Changes to a minibinder against a DUF1697 domain-containing protein

The target was a DUF1697 domain-containing protein, with this sequence: MSTLWLALLKGVNRENVPMPELESALTERGFLAVRSVLEGGNLAFRSEQTRDELEEALREILKSNFGVRTRPVLLKASQFQAVLQDNPVPDKCDVSPGNVHVLFLRKPALQPDFQQIERFKESSEAWYLLDDALYLYTPGDFQKSKLAVRLERLVGVGTAPRSWAEVMDIRQLLDSR

The starting design was a 70-residue minibinder: MSNNYSKEEIKAELKALARAVDENAEEFLKNYSLKVDLGVVKSKGWLKLTEEQREKYIELYESYEELERQ

Predicted structure:
Amino acid sequence: MSTLWLALLKGVNRENVPMPELESALTERGFLAVRSVLEGGNLAFRSEQTRDELEEALREILKSNFGVRTRPVLLKASQFQAVLQDNPVPDKCDVSPGNVHVLFLRKPALQPDFQQIERFKESSEAWYLLDDALYLYTPGDFQKSKLAVRLERLVGVGTAPRSWAEVMDIRQLLDSR
Amino acid sequence: MSNNYSKEEIKAELKALARAVDENAEEFLKNYSLKVDLGVVKSKGWLKLTEEQREKYIELYESYEELERQ
């Protein structure tokens, strides 16, 4: 049985990358059992290719077919499950799933800019960096958080942010496969 | 010299590092897995650790990685 993958896009919506068209394009490229959930580019599929090969293929399709330049974050389903299990703030996720965001990392963030992170972090906010994800608690508005809007740059690797509520929908996508 | 910490020893040493950073170490360590506790201490404390304490952290992390390979 081939490996189950999750691809998470950023900067994608119904108008620039409709999911049915992306699913068809991926299927034509040889991705197997392609499915998606929500409109923001949450894709599951099976493939024997490496993560780097899949990333390049997806980037080519996004650019060639849709004119979109974004670098997807690719995880094996096992990596996604580890992110759920390694949640450092399960109580905040239970109470306020919209106030916790998982920033899935394209690569491990080896040299985060701790000083600038602390500069922009509000005292009410919290962040936790693990190998595959950064977990960000923003009790205010994530969209207005000075830290959240800068965090990809400050950790130094590409990210794909999802609220914990969205993570639960994505989990269901993987479970139905 | 090889780092021969057991999981229990790594957790104890991490607790000591967390207390050096914040008098309420329990705020950092909430009975999560060792992997999570390592990430929490680094995220919450890196800037506040001395160079010697950062070297200790690196030893603990390397020992954890060695245990995971077993």

The site centred on a target strand running from W127 to L130. On one side lay the helical residues F114, Q115 and E118, and on the other D86, P88 and D131. Helix 3 of the binder supplied most of the contacts, with Y32 in the preceding loop and Y61 in helix 4 also reaching the target. Every structure and every effect on binding described here was computed, and none was measured. Each mutant was made from the best design up to that point, called the working design, and compared with it.

1. Assessed with D37->L, the binder was predicted to outperform the starting design. This helix 3 position made no stable contact with the target as either residue, so the contacts did not explain the gain. Leucine favors a helix more than aspartate does and may have steadied the main binding element. L37 became part of the working design.

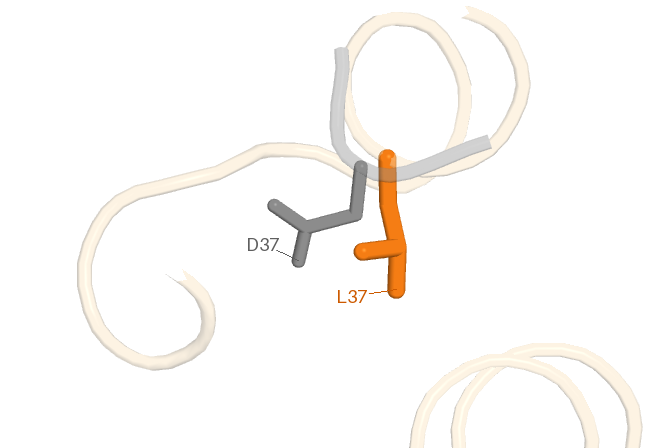
The binder change D37->L, with no target residue near enough to draw; in the close-ups, old side chains are gray, new ones orange and target residues blue. These views use one predicted model apiece and draw its polar contacts as dashes; the text follows the consensus of the predictions, so the two can differ.

2. With L47->E introduced, predicted affinity fell sharply. L47 in helix 3 had lain against the target's F114, Q115 and E118, and the mutant could not be placed reliably on the target. Glutamate probably cost the aromatic ring a greasy partner while bringing a negative charge up to E118. Leucine stayed.

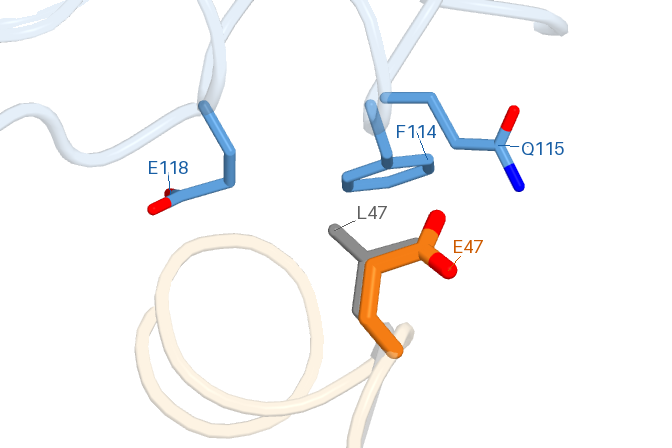
L47->E overlaid on the earlier pose, beside target residues F114, Q115 and E118.

3. Scoring S43->D suggested much poorer binding. S43, in the middle of helix 3, had rested against the target's W127 and Y128 and hydrogen-bonded to the backbone of L129. No credible complex emerged with aspartate. A carboxylate is costly to bury against a strand and, unlike a hydroxyl, normally cannot donate a hydrogen bond. The change was dropped.

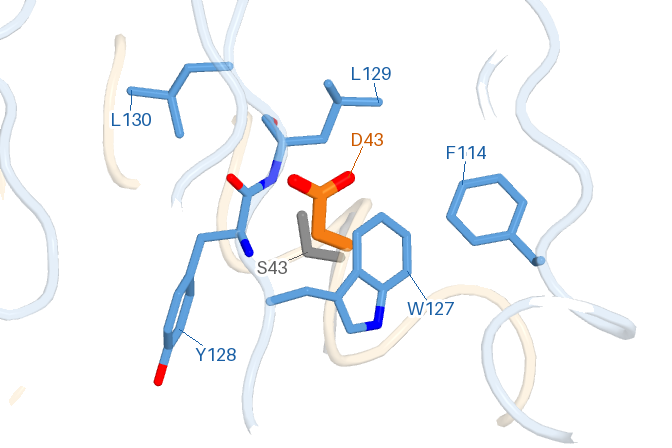
S43->D on the earlier pose, with target F114 and W127 through L130.

4. Swapped into the working design, Y32->L/S43->V/Y61->P severely impaired predicted binding and left the pose uncertain. By this stage the binder's Y32 lay on target P88 and hydrogen-bonded to its backbone, while Y61 bonded to target D131. The changes removed both of those hydroxyls along with that of S43, and put a proline into helix 4. Any of these could have mattered, and none of the changes was kept.

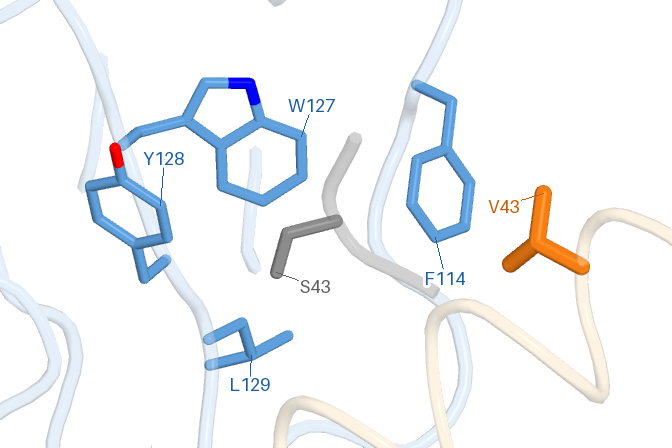
S43->V on the earlier pose, among target F114, W127, Y128 and L129.

5. The S43->F mutant was predicted to fall far short of the working design, and had no dependable pose. An aromatic ring might seem a natural partner for the target's W127 and Y128, but serine sat close enough to bond to the strand's backbone. Phenylalanine could not make that bond and probably held the helix away from the strand. Serine remained.

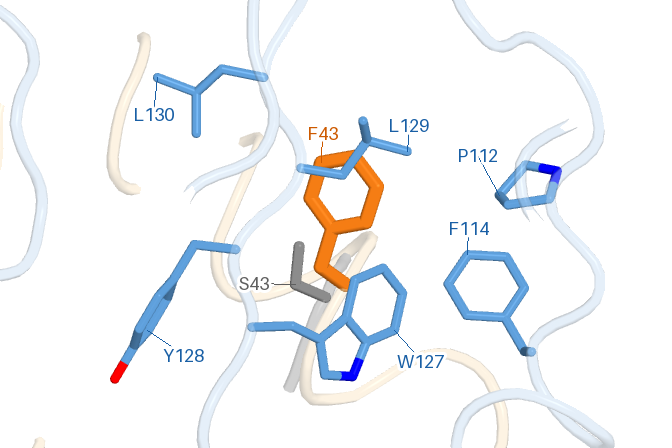
S43->F on the earlier pose, with target P112, F114 and W127 through L130.

6. With V36->Y/K44->R/Y61->F introduced, computed affinity dropped steeply, and the binder's placement became unreliable. In helix 3, V36 had fitted against target D86 and P88, and K44 against target Y128. Tyrosine may have been too large for the valine's space, and phenylalanine at 61 could not hydrogen-bond to target D131. Even the conservative arginine could not be cleared of blame, and the set was discarded.

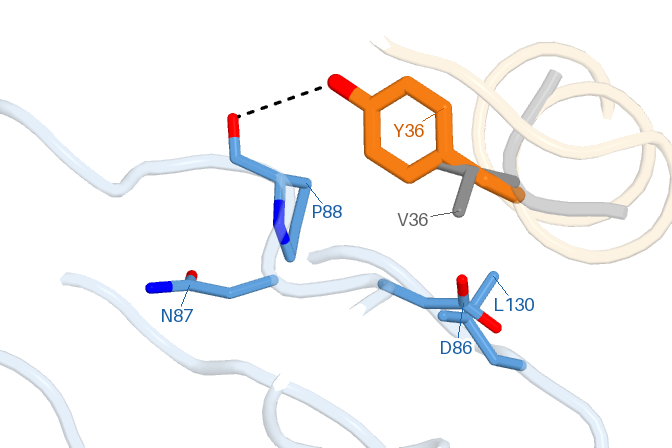
V36->Y beside target D86, N87, P88 and L130.

7. Scoring K35->F pointed to far weaker binding. K35 in helix 3 had formed a salt bridge with target D86, and without it no convincing complex was obtained. Because this was a single change, the loss belonged to this position. It probably reflected the missing charge pair, though a rigid ring may also have fitted badly beside the aspartate. Lysine was retained.

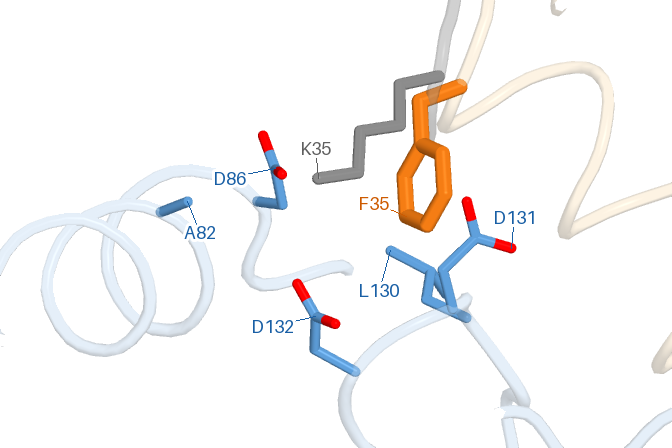
K35->F on the earlier pose, near target A82, D86, L130, D131 and D132.

8. Swapped in, Y61->K boosted predicted binding. The tyrosine in helix 4 had offered a neutral hydrogen bond to target D131, and lysine replaced it with a salt bridge. A long, flexible, positive side chain seemed better suited to this acidic loop residue, and the ring proved dispensable. K61 joined L37 in the working design.

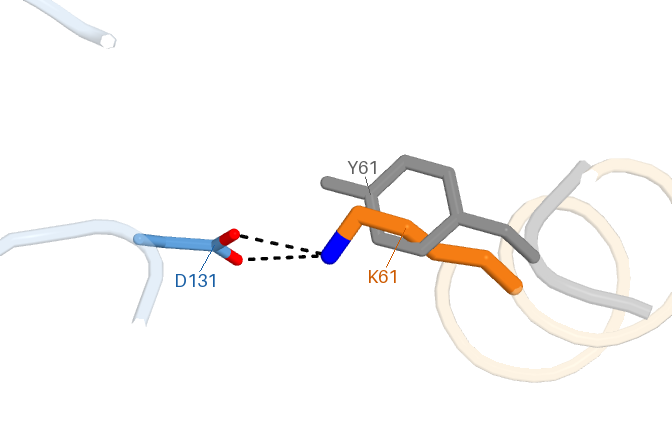
Y61->K and target D131.

9. Assessed with K42->E, the binder was expected to underperform the working design. K42 in helix 3 had leaned on target F114, whereas glutamate made no lasting contact, and the pose shifted. The binder's Y32 lost its hold on target P88, and its E27 gave up a hydrogen bond to target Y128 and settled against target V89. Binder D22 then packed and hydrogen-bonded with Y128, but this evidently did not compensate. Lysine's long hydrocarbon stem and positive charge probably suited the aromatic ring better, and it stayed.

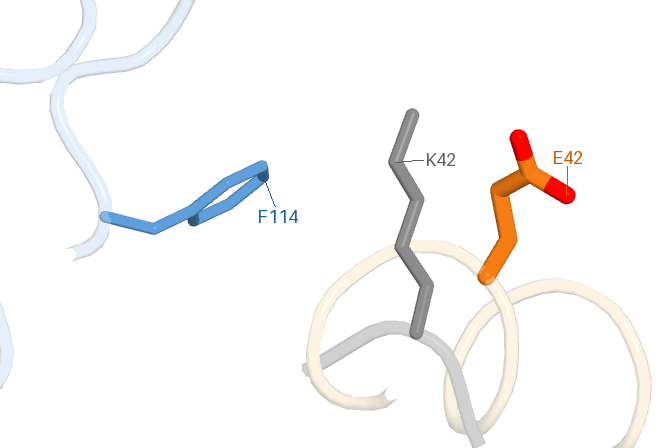
K42->E and target F114.

10. With Y32->F introduced, predicted affinity held about steady. The ring in this binder loop still lay on target P88, although its hydrogen bond to the backbone was gone, as was the bond from binder E27 to target Y128. Neither bond appeared essential, which suggested that any contribution from position 32 came mainly from the ring. The working design kept tyrosine.

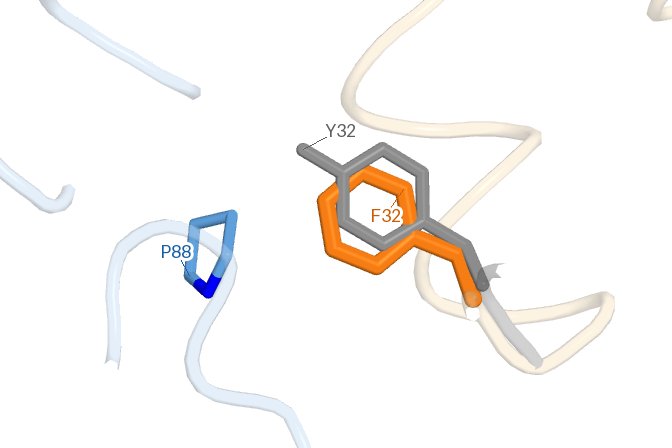
Y32->F and target P88.

11. Scoring V40->E/K44->D/L47->I suggested a large loss of binding, with no trustworthy pose. V40 and K44, a turn apart on helix 3, had both covered target Y128, and two carboxylates were probably poor substitutes over that ring. Isoleucine branches closer to the backbone than leucine and may also have fitted less well against target F114, Q115 and E118. The effects could not be separated, and all three changes were dropped.

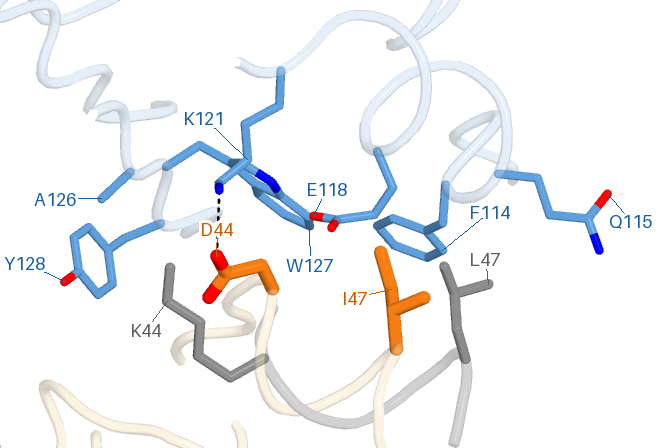
K44->D/L47->I with target F114, Q115, E118, K121, A126, W127 and Y128.

12. Swapped into the working design, R19->E/K44->L/G45->Y improved predicted binding. Of these positions, only 44 touched the target consistently, and leucine took over the packing on target Y128. Position 19 in helix 1 and position 45 in helix 3 had no stable target contact before or after, and the bond from binder E27 to Y128 disappeared. Leucine may have made a better nonpolar cover for the ring, or replacing glycine may have stiffened the helix, but no single change could be credited. All three were carried forward.

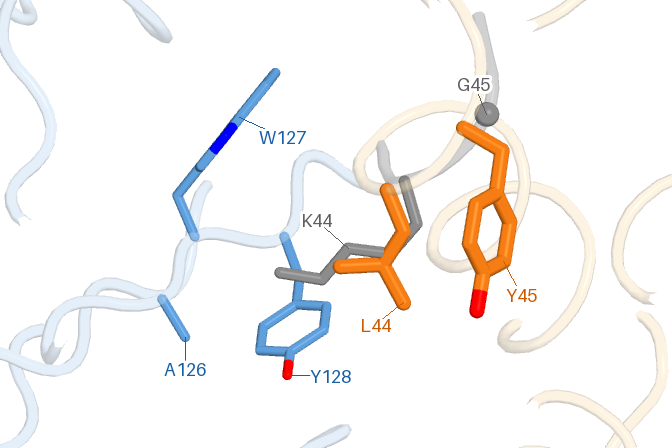
K44->L/G45->Y with target A126, W127 and Y128.

13. Assessed with Y32->M/G39->V/K42->L, the binder was predicted to do much worse than the working design and could not be positioned with confidence. G39 in helix 3 had only grazed target L129 and L130, yet valine may have needed more room than the strand allowed. The mutant also lost the ring on target P88 and the lysine on target F114, so the cause remained open. It was set aside.

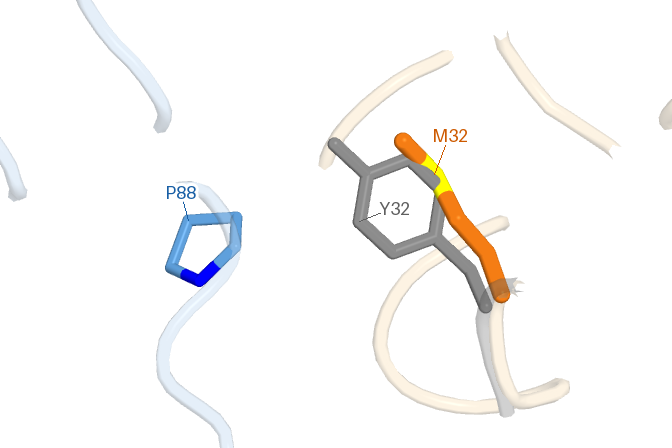
Y32->M on the earlier pose, beside target P88.

14. With S43->F introduced again, now alongside K61, E19, L44 and Y45, computed affinity fell sharply. As before, no reliable complex replaced the one in which serine met the target's W127, Y128 and L129 backbone. The gains made elsewhere apparently had not opened room for a ring, and serine stayed.

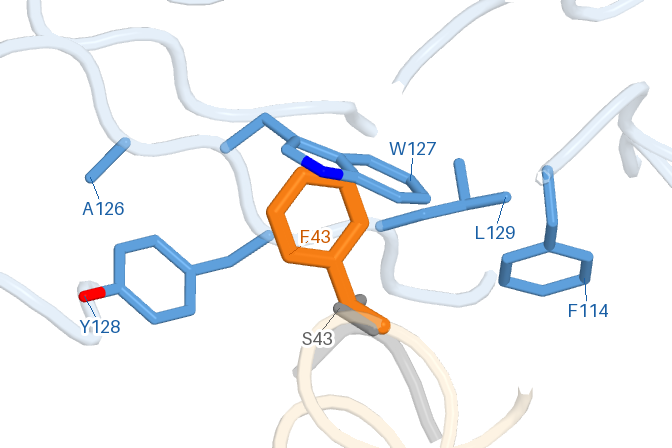
S43->F on the earlier pose, with target F114 and A126 through L129.

15. Scoring T50->S suggested essentially unchanged binding. This residue sat in the loop after helix 3 and had no persistent target contact in either form. Losing a methyl group there, with the hydroxyl preserved, gave little reason to expect an effect. Threonine was kept.

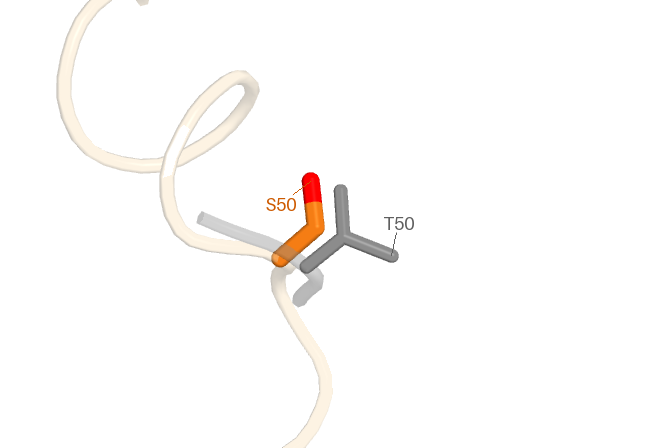
T50->S, with no target residue close enough to draw.

16. Swapped in, N24->G did not appreciably alter predicted binding. Neither residue at this helix 2 position engaged the target steadily. Glycine can loosen a helix, but any such cost did not show in the result. Asparagine remained.

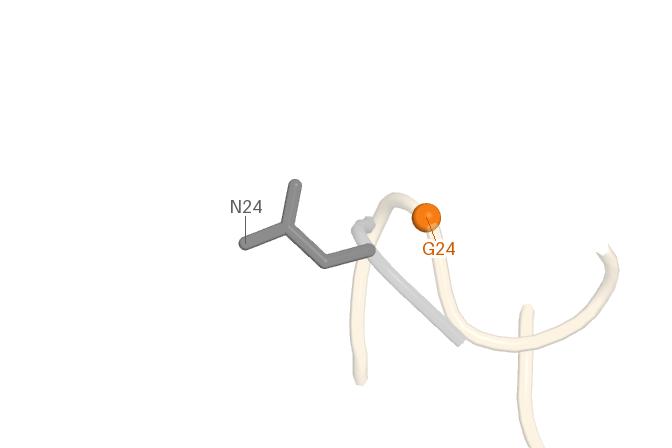
N24->G, with no target residue within drawing range.

17. Retested in the current working design, S43->D was again predicted to perform far worse, with an uncertain pose. The serine's packing on target W127 and Y128 and its bond to the L129 backbone still seemed to call for a small, neutral, polar group. The change was not adopted.

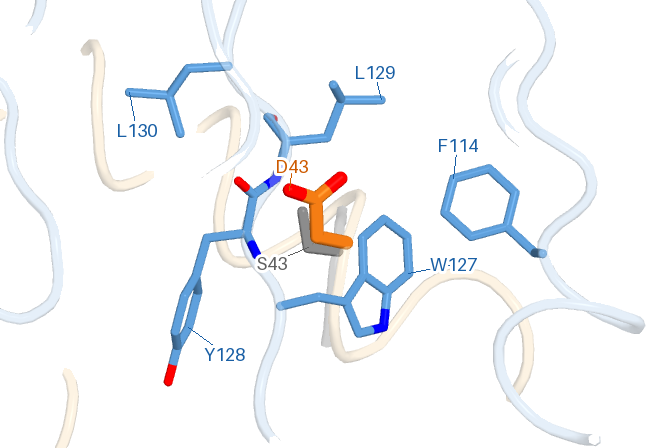
S43->D on the earlier pose, among target F114 and W127 through L130.

The best design overall was mutant 12, which differed from the start by R19->E/D37->L/K44->L/G45->Y/Y61->K. It had a confidently modelled interface and was predicted to bind far better than the starting design.

Its sequence was: MSNNYSKEEIKAELKALAEAVDENAEEFLKNYSLKVLLGVVKSLYWLKLTEEQREKYIELKESYEELERQ

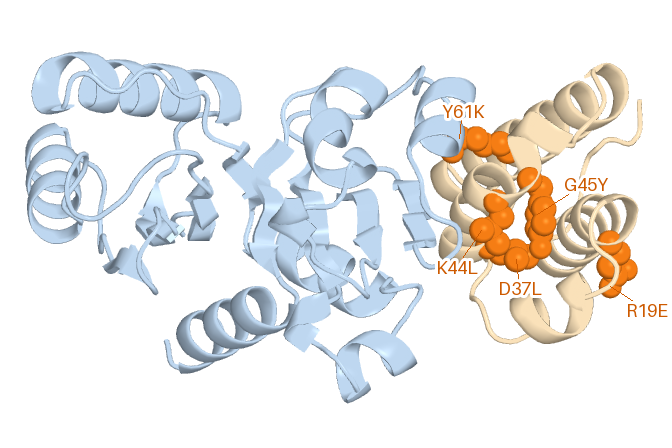
The whole final complex, with the target pale blue, the binder pale orange and the side chains that differ from the start as orange spheres.

For this target, the predictions favored a binder helix held close to the W127–L130 strand, with serine at 43 bonding to the L129 backbone. Around that serine they favored nonpolar packing: binder V36 on target D86, P88 and L130, binder V40 and L44 on target Y128, and binder L47 on target F114, Q115 and E118. The binder's K42 and W46 also covered F114. The choices at 36, 40 and 44 rested only on combined changes, and W46 was never varied.

The target's acidic residues were best met by lysines, at 35 for D86 and at 61 for D131, while either tyrosine or phenylalanine served at 32 against target P88. Leucine was preferred to aspartate at 37, despite making no stable target contact. The predictions argued against acidic side chains at 42, 43 and 47, bulk at 43, and trading the lysine at 35 for a nonpolar ring.